# Mutating a helical minibinder against GspN

The surface this binder covers on GspN, general secretion pathway protein N from Burkholderiales, is a stretch of β-strands and the loops beside them, running out to the C-terminal end of the chain. Exposed leucines and small hydroxyl-bearing residues lie among charged side chains. The binder, a 66-residue miniprotein, lays its first two helices across this surface.

Target sequence, possibly one domain of the full protein: MSGPLDLQLAEAEVLSLHAEGADWWLRLSTAWVRPGPQAPEGGWTHPLRLRLQQAQRLDPASSRPLPPGNGDWLGRLREARLGRPAAAAGGWRWQASLPLPGHVAGPLRLELDFAHGSVLHLHLAGLDCDWAGEAGLRPAWQC

Starting binder: MSEADEAIELAYNAIRAYYEKHGPDADEEKLYSLSIFIFGFRKNGRDGASLDVFEAYIRAFIEKSQ

In silico complex, binder last:
């Protein structure tokens, strides 16, 4: 029985990040997925889209709200993590992966660290992760 | 900065220029091929022959994206 793939945001290739109303849309040209317990191999995906619901940019140092800004959010992610509310106390439980396809109920924190040095921290009401078109893995990812 | 790194930066600048020119009308499908080409070149394709092909692709994209 297969379940959703385990999407790793680290090393993903970001094509764009654009606001559409209260939501931001993150488009990835490819990302690494790891199989669940039923699938033996990972691989690089076809294009993906993430709906970042009611996104609010935060100051990385203070977590205070910031305006959306004109950040340079293009290229390779070096690191990324998703924070979900901790069960017992105020705070965040962090994970490196997302379900593909899937929905993660908010509130959430999303932290993106670009290889070129930009850092983007967001508060989200929720997150949807899906294929942007045809699902699948790239056969020629090694070149 | 190596020649390969310079070519990658030129390619990202082409994407930025495309978005700056087209704004909300940007055709992201047109950009997926370029983005994947950058990814593949960065991962595997940094020899001289691959660099020449990569640079030619980027310049053609820039010319077509007037």
């Amino acid at each position: 029985m297969s379940g959703p793939l385990d999407l790793q945001l680290a090393e993903a290739e970001v094509l764009s990040l654009h606001a559409e109303g209260a939501d931001w849309w993150l488009r990835l040209s490819t990302a690494w997925v790891r199989p669940g317990p039923q699938a033996p191999e990972g691989g690089w995906t076809h294009p993906l889209r993430l709906r970042l619901q009611q996104a609010q940019r935060l100051d990385p140092a203070s977590s205070r709200p910031l305006p959306p800004g004109n950040g340079d959010w293009l290229g390779r992610l070096r690191e990324a993590r998703l924070g979900r509310p901790a069960a017992a106390a105020g705070g965040w439980r962090w994970q490196a992966s997302l379900p593909l396809p899937g929905h993660v109920a908010g509130p959430l924190r999303l932290e993106l660290d670009f290889a070129h040095g930009s850092v983007l921290h967001l508060h989200l009401a929720g997150l949807d992760c899906d294929w942007a078109g045809e699902a699948g893995l790239r056969p020629a990812w090694q070149c | 900065m190596s020649e390969a790194d310079e070519a990658i930066e030129l390619a990202y600048n082409a994407i930025r220029a495309y978005y700056e020119k087209h704004g909300p009308d940007a055709d992201e499908e047109k950009l997926y091929s370029l983005s994947i080409f950058i990814f593949g070149f960065r991962k595997n394709g940094r020899d001289g022959a691959s660099l020449d092909v990569f640079e030619a692709y980027i310049r053609a994209f820039i010319e077509k994206s007037q």

All structures and outcomes here are computed, and none has been checked by experiment. Each design is made from, and compared with, the best one so far, which I call the reference. Mutations always refer to the binder.

## I15L

I15L is a predicted loss. In the starting design, I15 on helix 1 rests against the target's L74. Leucine keeps that contact and also reaches the target's L15, while the binder's F39 loses touch with target E13. The contacts alone do not explain the result, though moving the branch point of the side chain may subtly change how the helices sit. The starting design remains the reference.

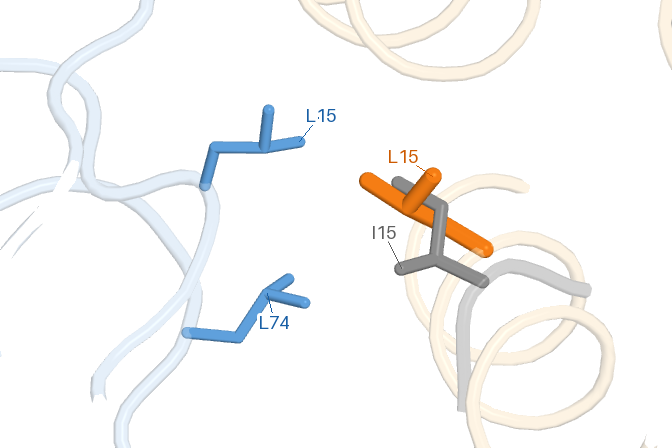
I15L beside target L15 and L74, with the old side chain in gray, the new one in orange and the target's residues in blue. Here and below, any dashes link polar atoms that lie close in one sampled model; the text follows the consensus of the predictions, so the two can differ.

## I15T

The calculation strongly disfavors I15T. The binder can no longer be placed reliably on the target, so there are no new contacts to read. Threonine is β-branched like isoleucine, but it is shorter and would bring a hydroxyl up to the target's L74. Taken with the leucine result, this suggests that the site needs both the hydrophobic bulk and the particular shape of isoleucine, which stays.

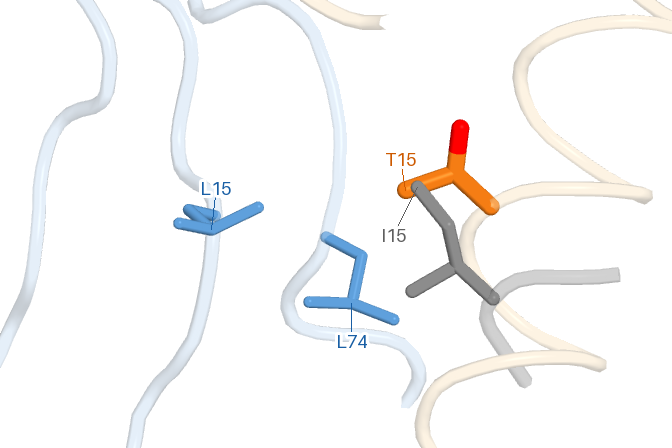
Close-up of I15T with target L15 and L74.

## Y12N+Y32Q+R42D

Together, Y12N+Y32Q+R42D give a large predicted loss. In the reference, Y12 on helix 1 hydrogen-bonds to the target's E13 and lies over L74 and G75. On helix 2, Y32 covers target L15, S29 and P47, and R42 forms a salt bridge with E13. The mutations remove two aromatic rings and put a carboxylate where it could repel that glutamate. No dependable binding mode emerges, and any of the three could be responsible. None is kept.

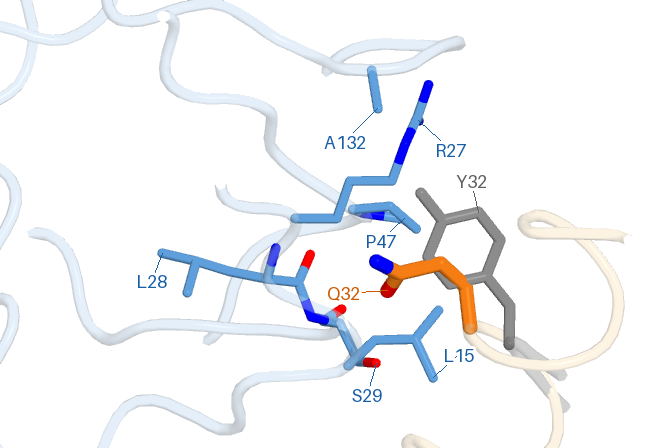
Y32Q, with the variant laid onto the earlier design's pose, among target L15, R27, L28, S29, P47 and A132.

## Y12S

Y12S on its own is heavily disfavored. Again the position of the binder becomes uncertain. Serine retains a hydroxyl, but it is probably too short to reach the target's E13, and it has no ring to spread over L74 and G75. Changing this tyrosine is therefore enough to undo the modelled interface, and the reference keeps it.

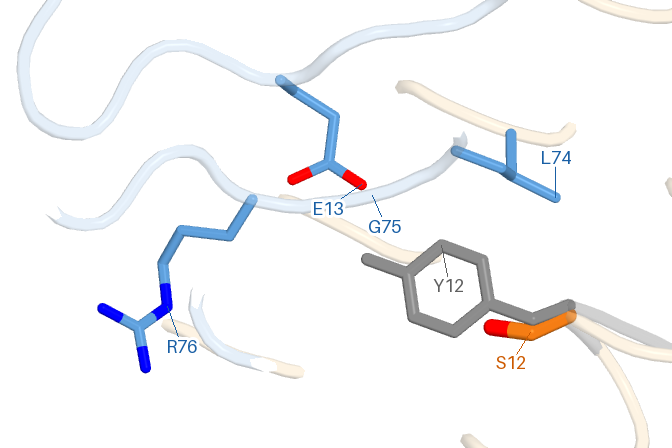
Y12S, with the variant laid onto the earlier design's pose, near target E13, L74, G75 and R76.

## N44Y

N44Y brings a predicted gain. At the end of helix 2, the binder's asparagine touches the target's last two residues, Q142 and C143. Tyrosine stays against C143, trades Q142 for W141, and makes a hydrogen bond to the target's W44. The longer aromatic side chain plausibly helps by spanning the target's tail and a nearby loop. This design becomes the reference.

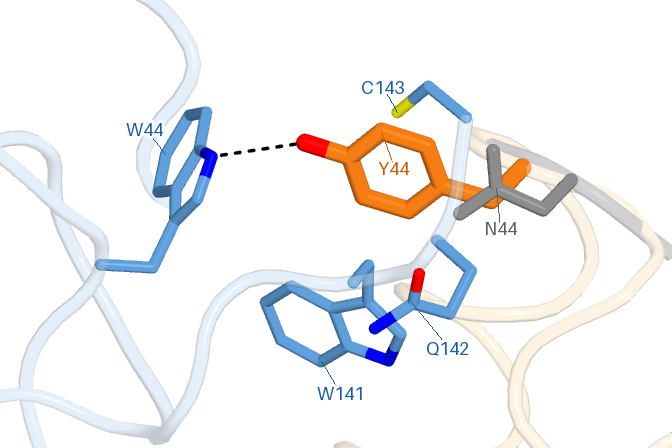
N44Y with target W44, W141, Q142 and C143.

## I36F

With I36F, the prediction is essentially unchanged. I36, midway along helix 2, contacts the target's S29, T30 and R138. Phenylalanine keeps T30 and R138 but gives up S29, while the binder's Y32, one turn away, picks up target L28 and A132. The site seems to accept either hydrophobic side chain, and the mutation is not adopted here.

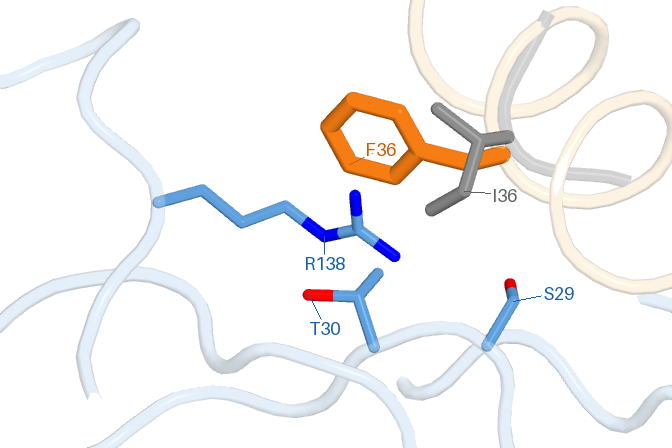
I36F against target S29, T30 and R138.

## I36F+G40L+A60S

The calculation favors I36F+G40L+A60S. F36 and its neighbor Y32 behave as in the previous design. G40 on helix 2 only grazes the target's W141, and leucine instead makes light contact with Q142 and C143. Position 60, on helix 3, has no persistent contact with the target as either alanine or serine. Elsewhere, the binder's Y19 gains a hydrogen bond to target S16, while its F39 and Y44 leave W141.

Since I36F alone made little difference, the gain presumably needs at least one of the other mutations. Replacing a helical glycine with leucine should steady the helix as well as add surface, but that effect is not isolated. All three mutations enter the reference.

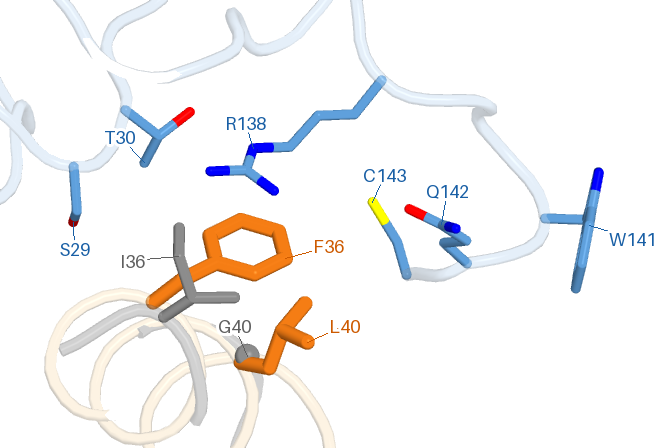
I36F and G40L with target S29, T30, R138, W141, Q142 and C143.

## Y32F+S35D

A large predicted loss follows from Y32F+S35D. In the reference, Y32 is extensively engaged, touching the target's L15, R27, L28, S29, P47 and A132. S35 sits against target L15 and hydrogen-bonds to S29. The variant has no well-defined placement. Forcing a charged aspartate into the serine's close quarters looks costly, although the missing tyrosine hydroxyl may also matter. Both mutations are dropped.

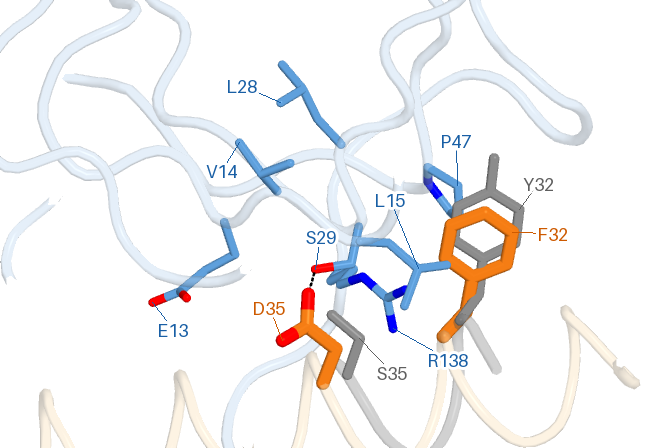
Y32F and S35D near target E13, V14, L15, L28, S29, P47 and R138.

## Y19V+F36M+R42K

Y19V+F36M+R42K is disfavored by the calculation. Y19 on helix 1 lies along the target's L15, S16 and H18, whereas valine makes no lasting contact. M36 touches target T30 and R138 just as phenylalanine does, but the binder's Y32 loses L28 and A132, and its E28 no longer lies snugly against R27. K42 preserves the salt bridge to target E13 and remains near the like-charged R76, without arginine's close contact there. Contacts thin out in several places, so no single mutation can be blamed, and the reference stands.

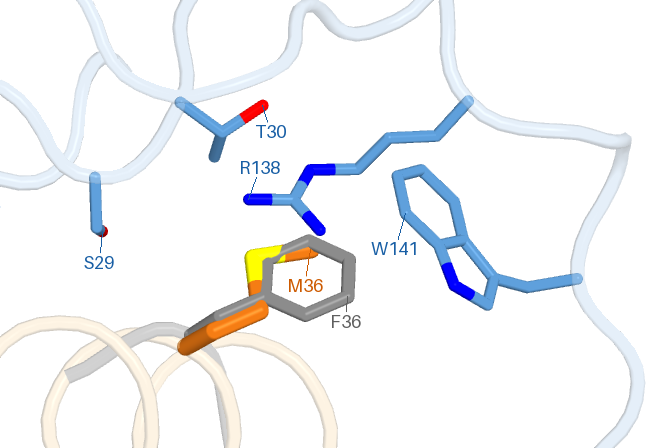
F36M with target S29, T30, R138 and W141.

## I15T+S35E+F39I

For I15T+S35E+F39I, the predicted loss is large. Besides removing the isoleucine that touches the target's L15 and L74, this design puts a long acid in place of the hydrogen-bonding S35. It also takes away the F39 ring, which contacts target E13, T30 and W44. No reliable complex is modelled. Because I15T alone already had that effect, we learn little about the other two mutations, and none is retained.

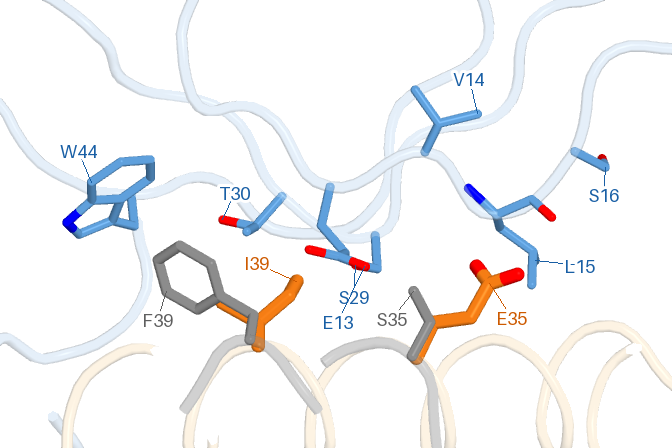
S35E and F39I, with the variant laid onto the earlier design's pose, near target E13, V14, L15, S16, S29, T30 and W44.

## F36R

F36R comes out as a predicted loss. Arginine still touches the target's R138, but it brings a second positive charge close to it and loses T30. As in the design containing methionine here, the binder's Y32 lets go of target L28 and A132, and its E28 eases off R27. Isoleucine also lacked those Y32 contacts at no apparent cost, so charge repulsion and the lost T30 contact are the likelier causes. Phenylalanine stays.

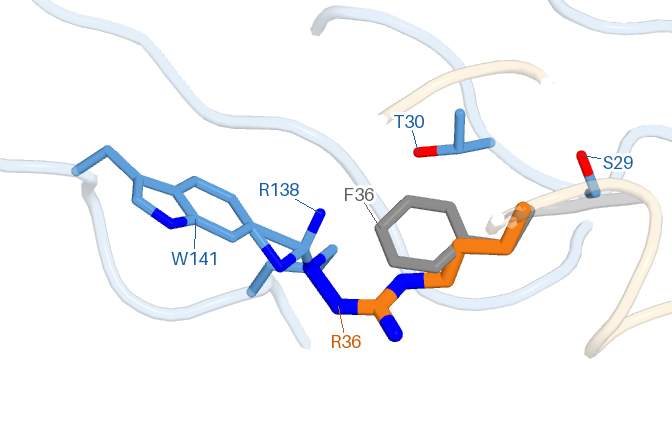
F36R beside target S29, T30, R138 and W141.

## Y44N+G48P

Y44N+G48P is favored by the calculation. By now the binder's Y44 contacts only the target's C143, and the restored asparagine just brushes Q142 and C143. Position 48, on helix 3, stays clear of the target before and after. The main changes are among neighbors: the binder's F36 now reaches target Q142 and C143 and its L40 settles against Q142, while its K43 leaves target W44.

With F36 and L40 present, a smaller residue at 44 may let the target's tail lie closer to helix 2. Proline could also stiffen the start of helix 3, and the two effects cannot be separated. Both mutations pass into the reference, reversing one that was favored in an earlier setting.

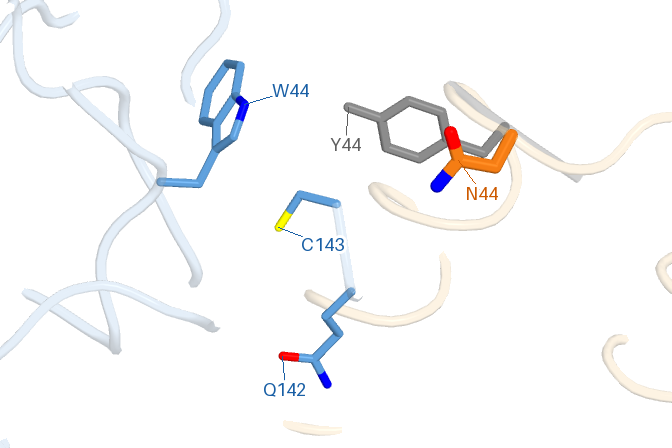
Y44N with target W44, Q142 and C143.

## Y12R+F36I

The pair Y12R+F36I is strongly disfavored. R12 forms a salt bridge with the target's E13 and still touches L74 and G75, and the binder's R42 adds a salt bridge and a backbone hydrogen bond to target E11. I36 keeps target T30 and R138 but loses Q142 and C143. The extra charge pairs evidently do not make up for losing two rings. Earlier results point toward Y12, but F36 has acquired contacts since it was last compared with isoleucine, so either could contribute. The reference is unchanged.

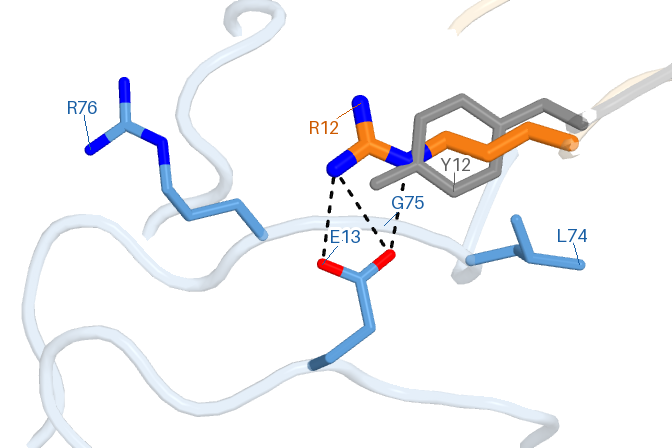
Y12R near target E13, L74, G75 and R76.

## Y19Q

Y19Q gives neither a clear predicted gain nor a loss. The tyrosine's contacts with the target's L15, S16 and H18 give way to a hydrogen bond from glutamine to the L15 backbone. Nearby, the binder's P24 and D25 meet target H18 and its D27 meets R27, while its E28 loses the salt bridge to R27 and its Y32 loses A132. This edge of the interface appears able to rearrange at little cost. The reference keeps tyrosine.

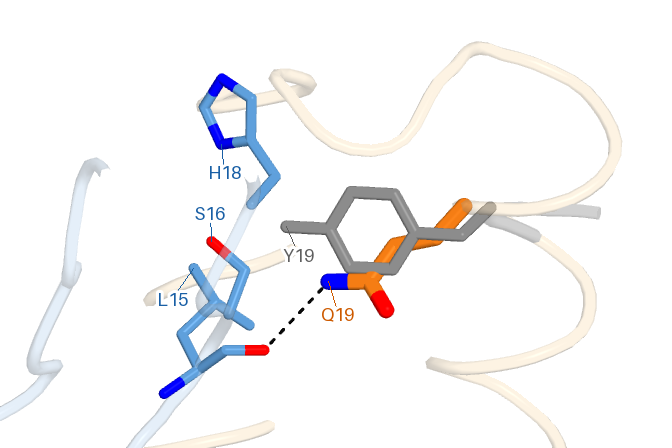
Y19Q alongside target L15, S16 and H18.

## L40Q

The calculation is indifferent to L40Q. Leucine leans on the target's Q142 and C143, whereas glutamine hydrogen-bonds to the backbone of Q142. The binder's F39 now touches C143, and its N44 bonds to that residue's backbone. The target's tail can apparently be held by polar or nonpolar contacts about equally well, and leucine is left in place.

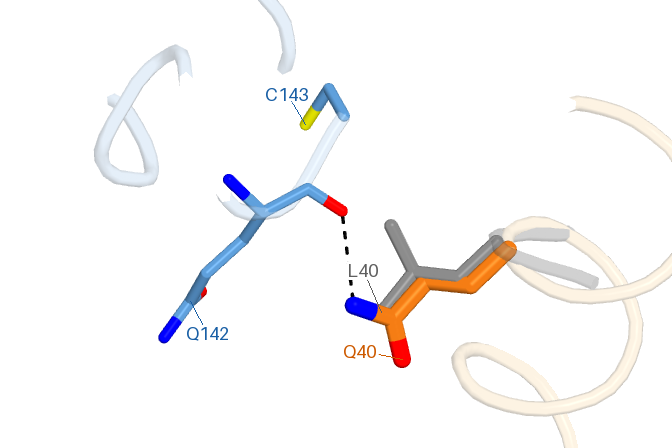
L40Q with target Q142 and C143.

## Y19F

Y19F leaves the prediction about where it was. Phenylalanine still lies against the target's L15 and S16, but loses H18 and the hydrogen bond to S16. As the glutamine variant also suggests, that bond seems dispensable. The mutation is not carried forward.

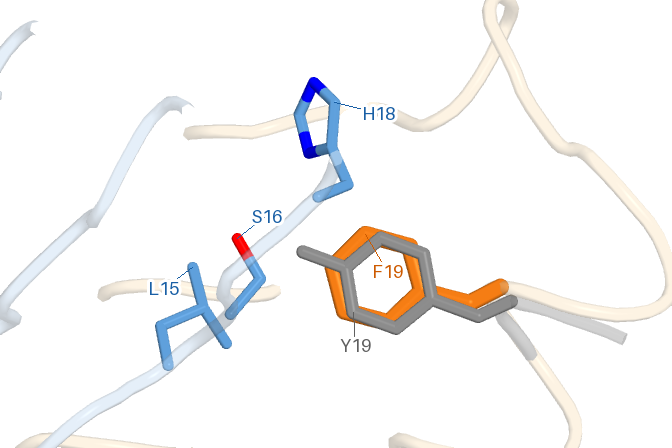
Y19F against target L15, S16 and H18.

## The final design

The best design overall is the one produced by Y44N+G48P. Relative to the start it carries I36F+G40L+G48P+A60S, which amounts to a large predicted gain, with a confidently modelled interface.

Final binder: MSEADEAIELAYNAIRAYYEKHGPDADEEKLYSLSFFIFLFRKNGRDPASLDVFEAYIRSFIEKSQ

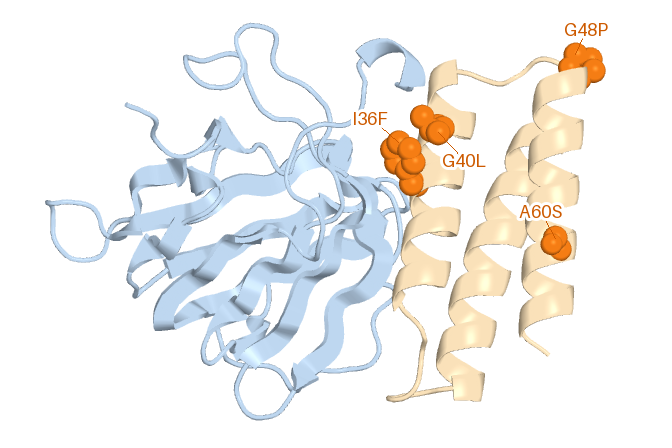
The whole final complex, with the target in pale blue, the binder in pale orange and the side chains that differ from the start as orange spheres.

## What this surface wants

On helix 1, the predictions favor tyrosine at 12, bonding to the target's E13 and covering L74 and G75, and isoleucine at 15, against target L15 and L74. Small polar residues at either position are heavily disfavored, and even leucine at 15 is a predicted loss.

On helix 2, the modelled interface rests on Y32, a small hydrogen-bonding S35 facing target S29, F39 against target T30 and W44, and R42 paired with target E13. These were changed only in combination, so their individual importance is less certain, but every design with an acid at 35 or 42 fares very poorly. Position 36 suits a hydrophobic residue, with phenylalanine reaching the target's tail, and a positive charge there beside target R138 is best avoided.

The edges are more forgiving in the calculation. Position 19 accepts tyrosine, phenylalanine or glutamine, position 40 accepts leucine or glutamine, and the favored residue at 44 seems to depend on the rest of the binder. The predictions favor preserving the closely fitted aromatic and aliphatic center and exploring around its rim.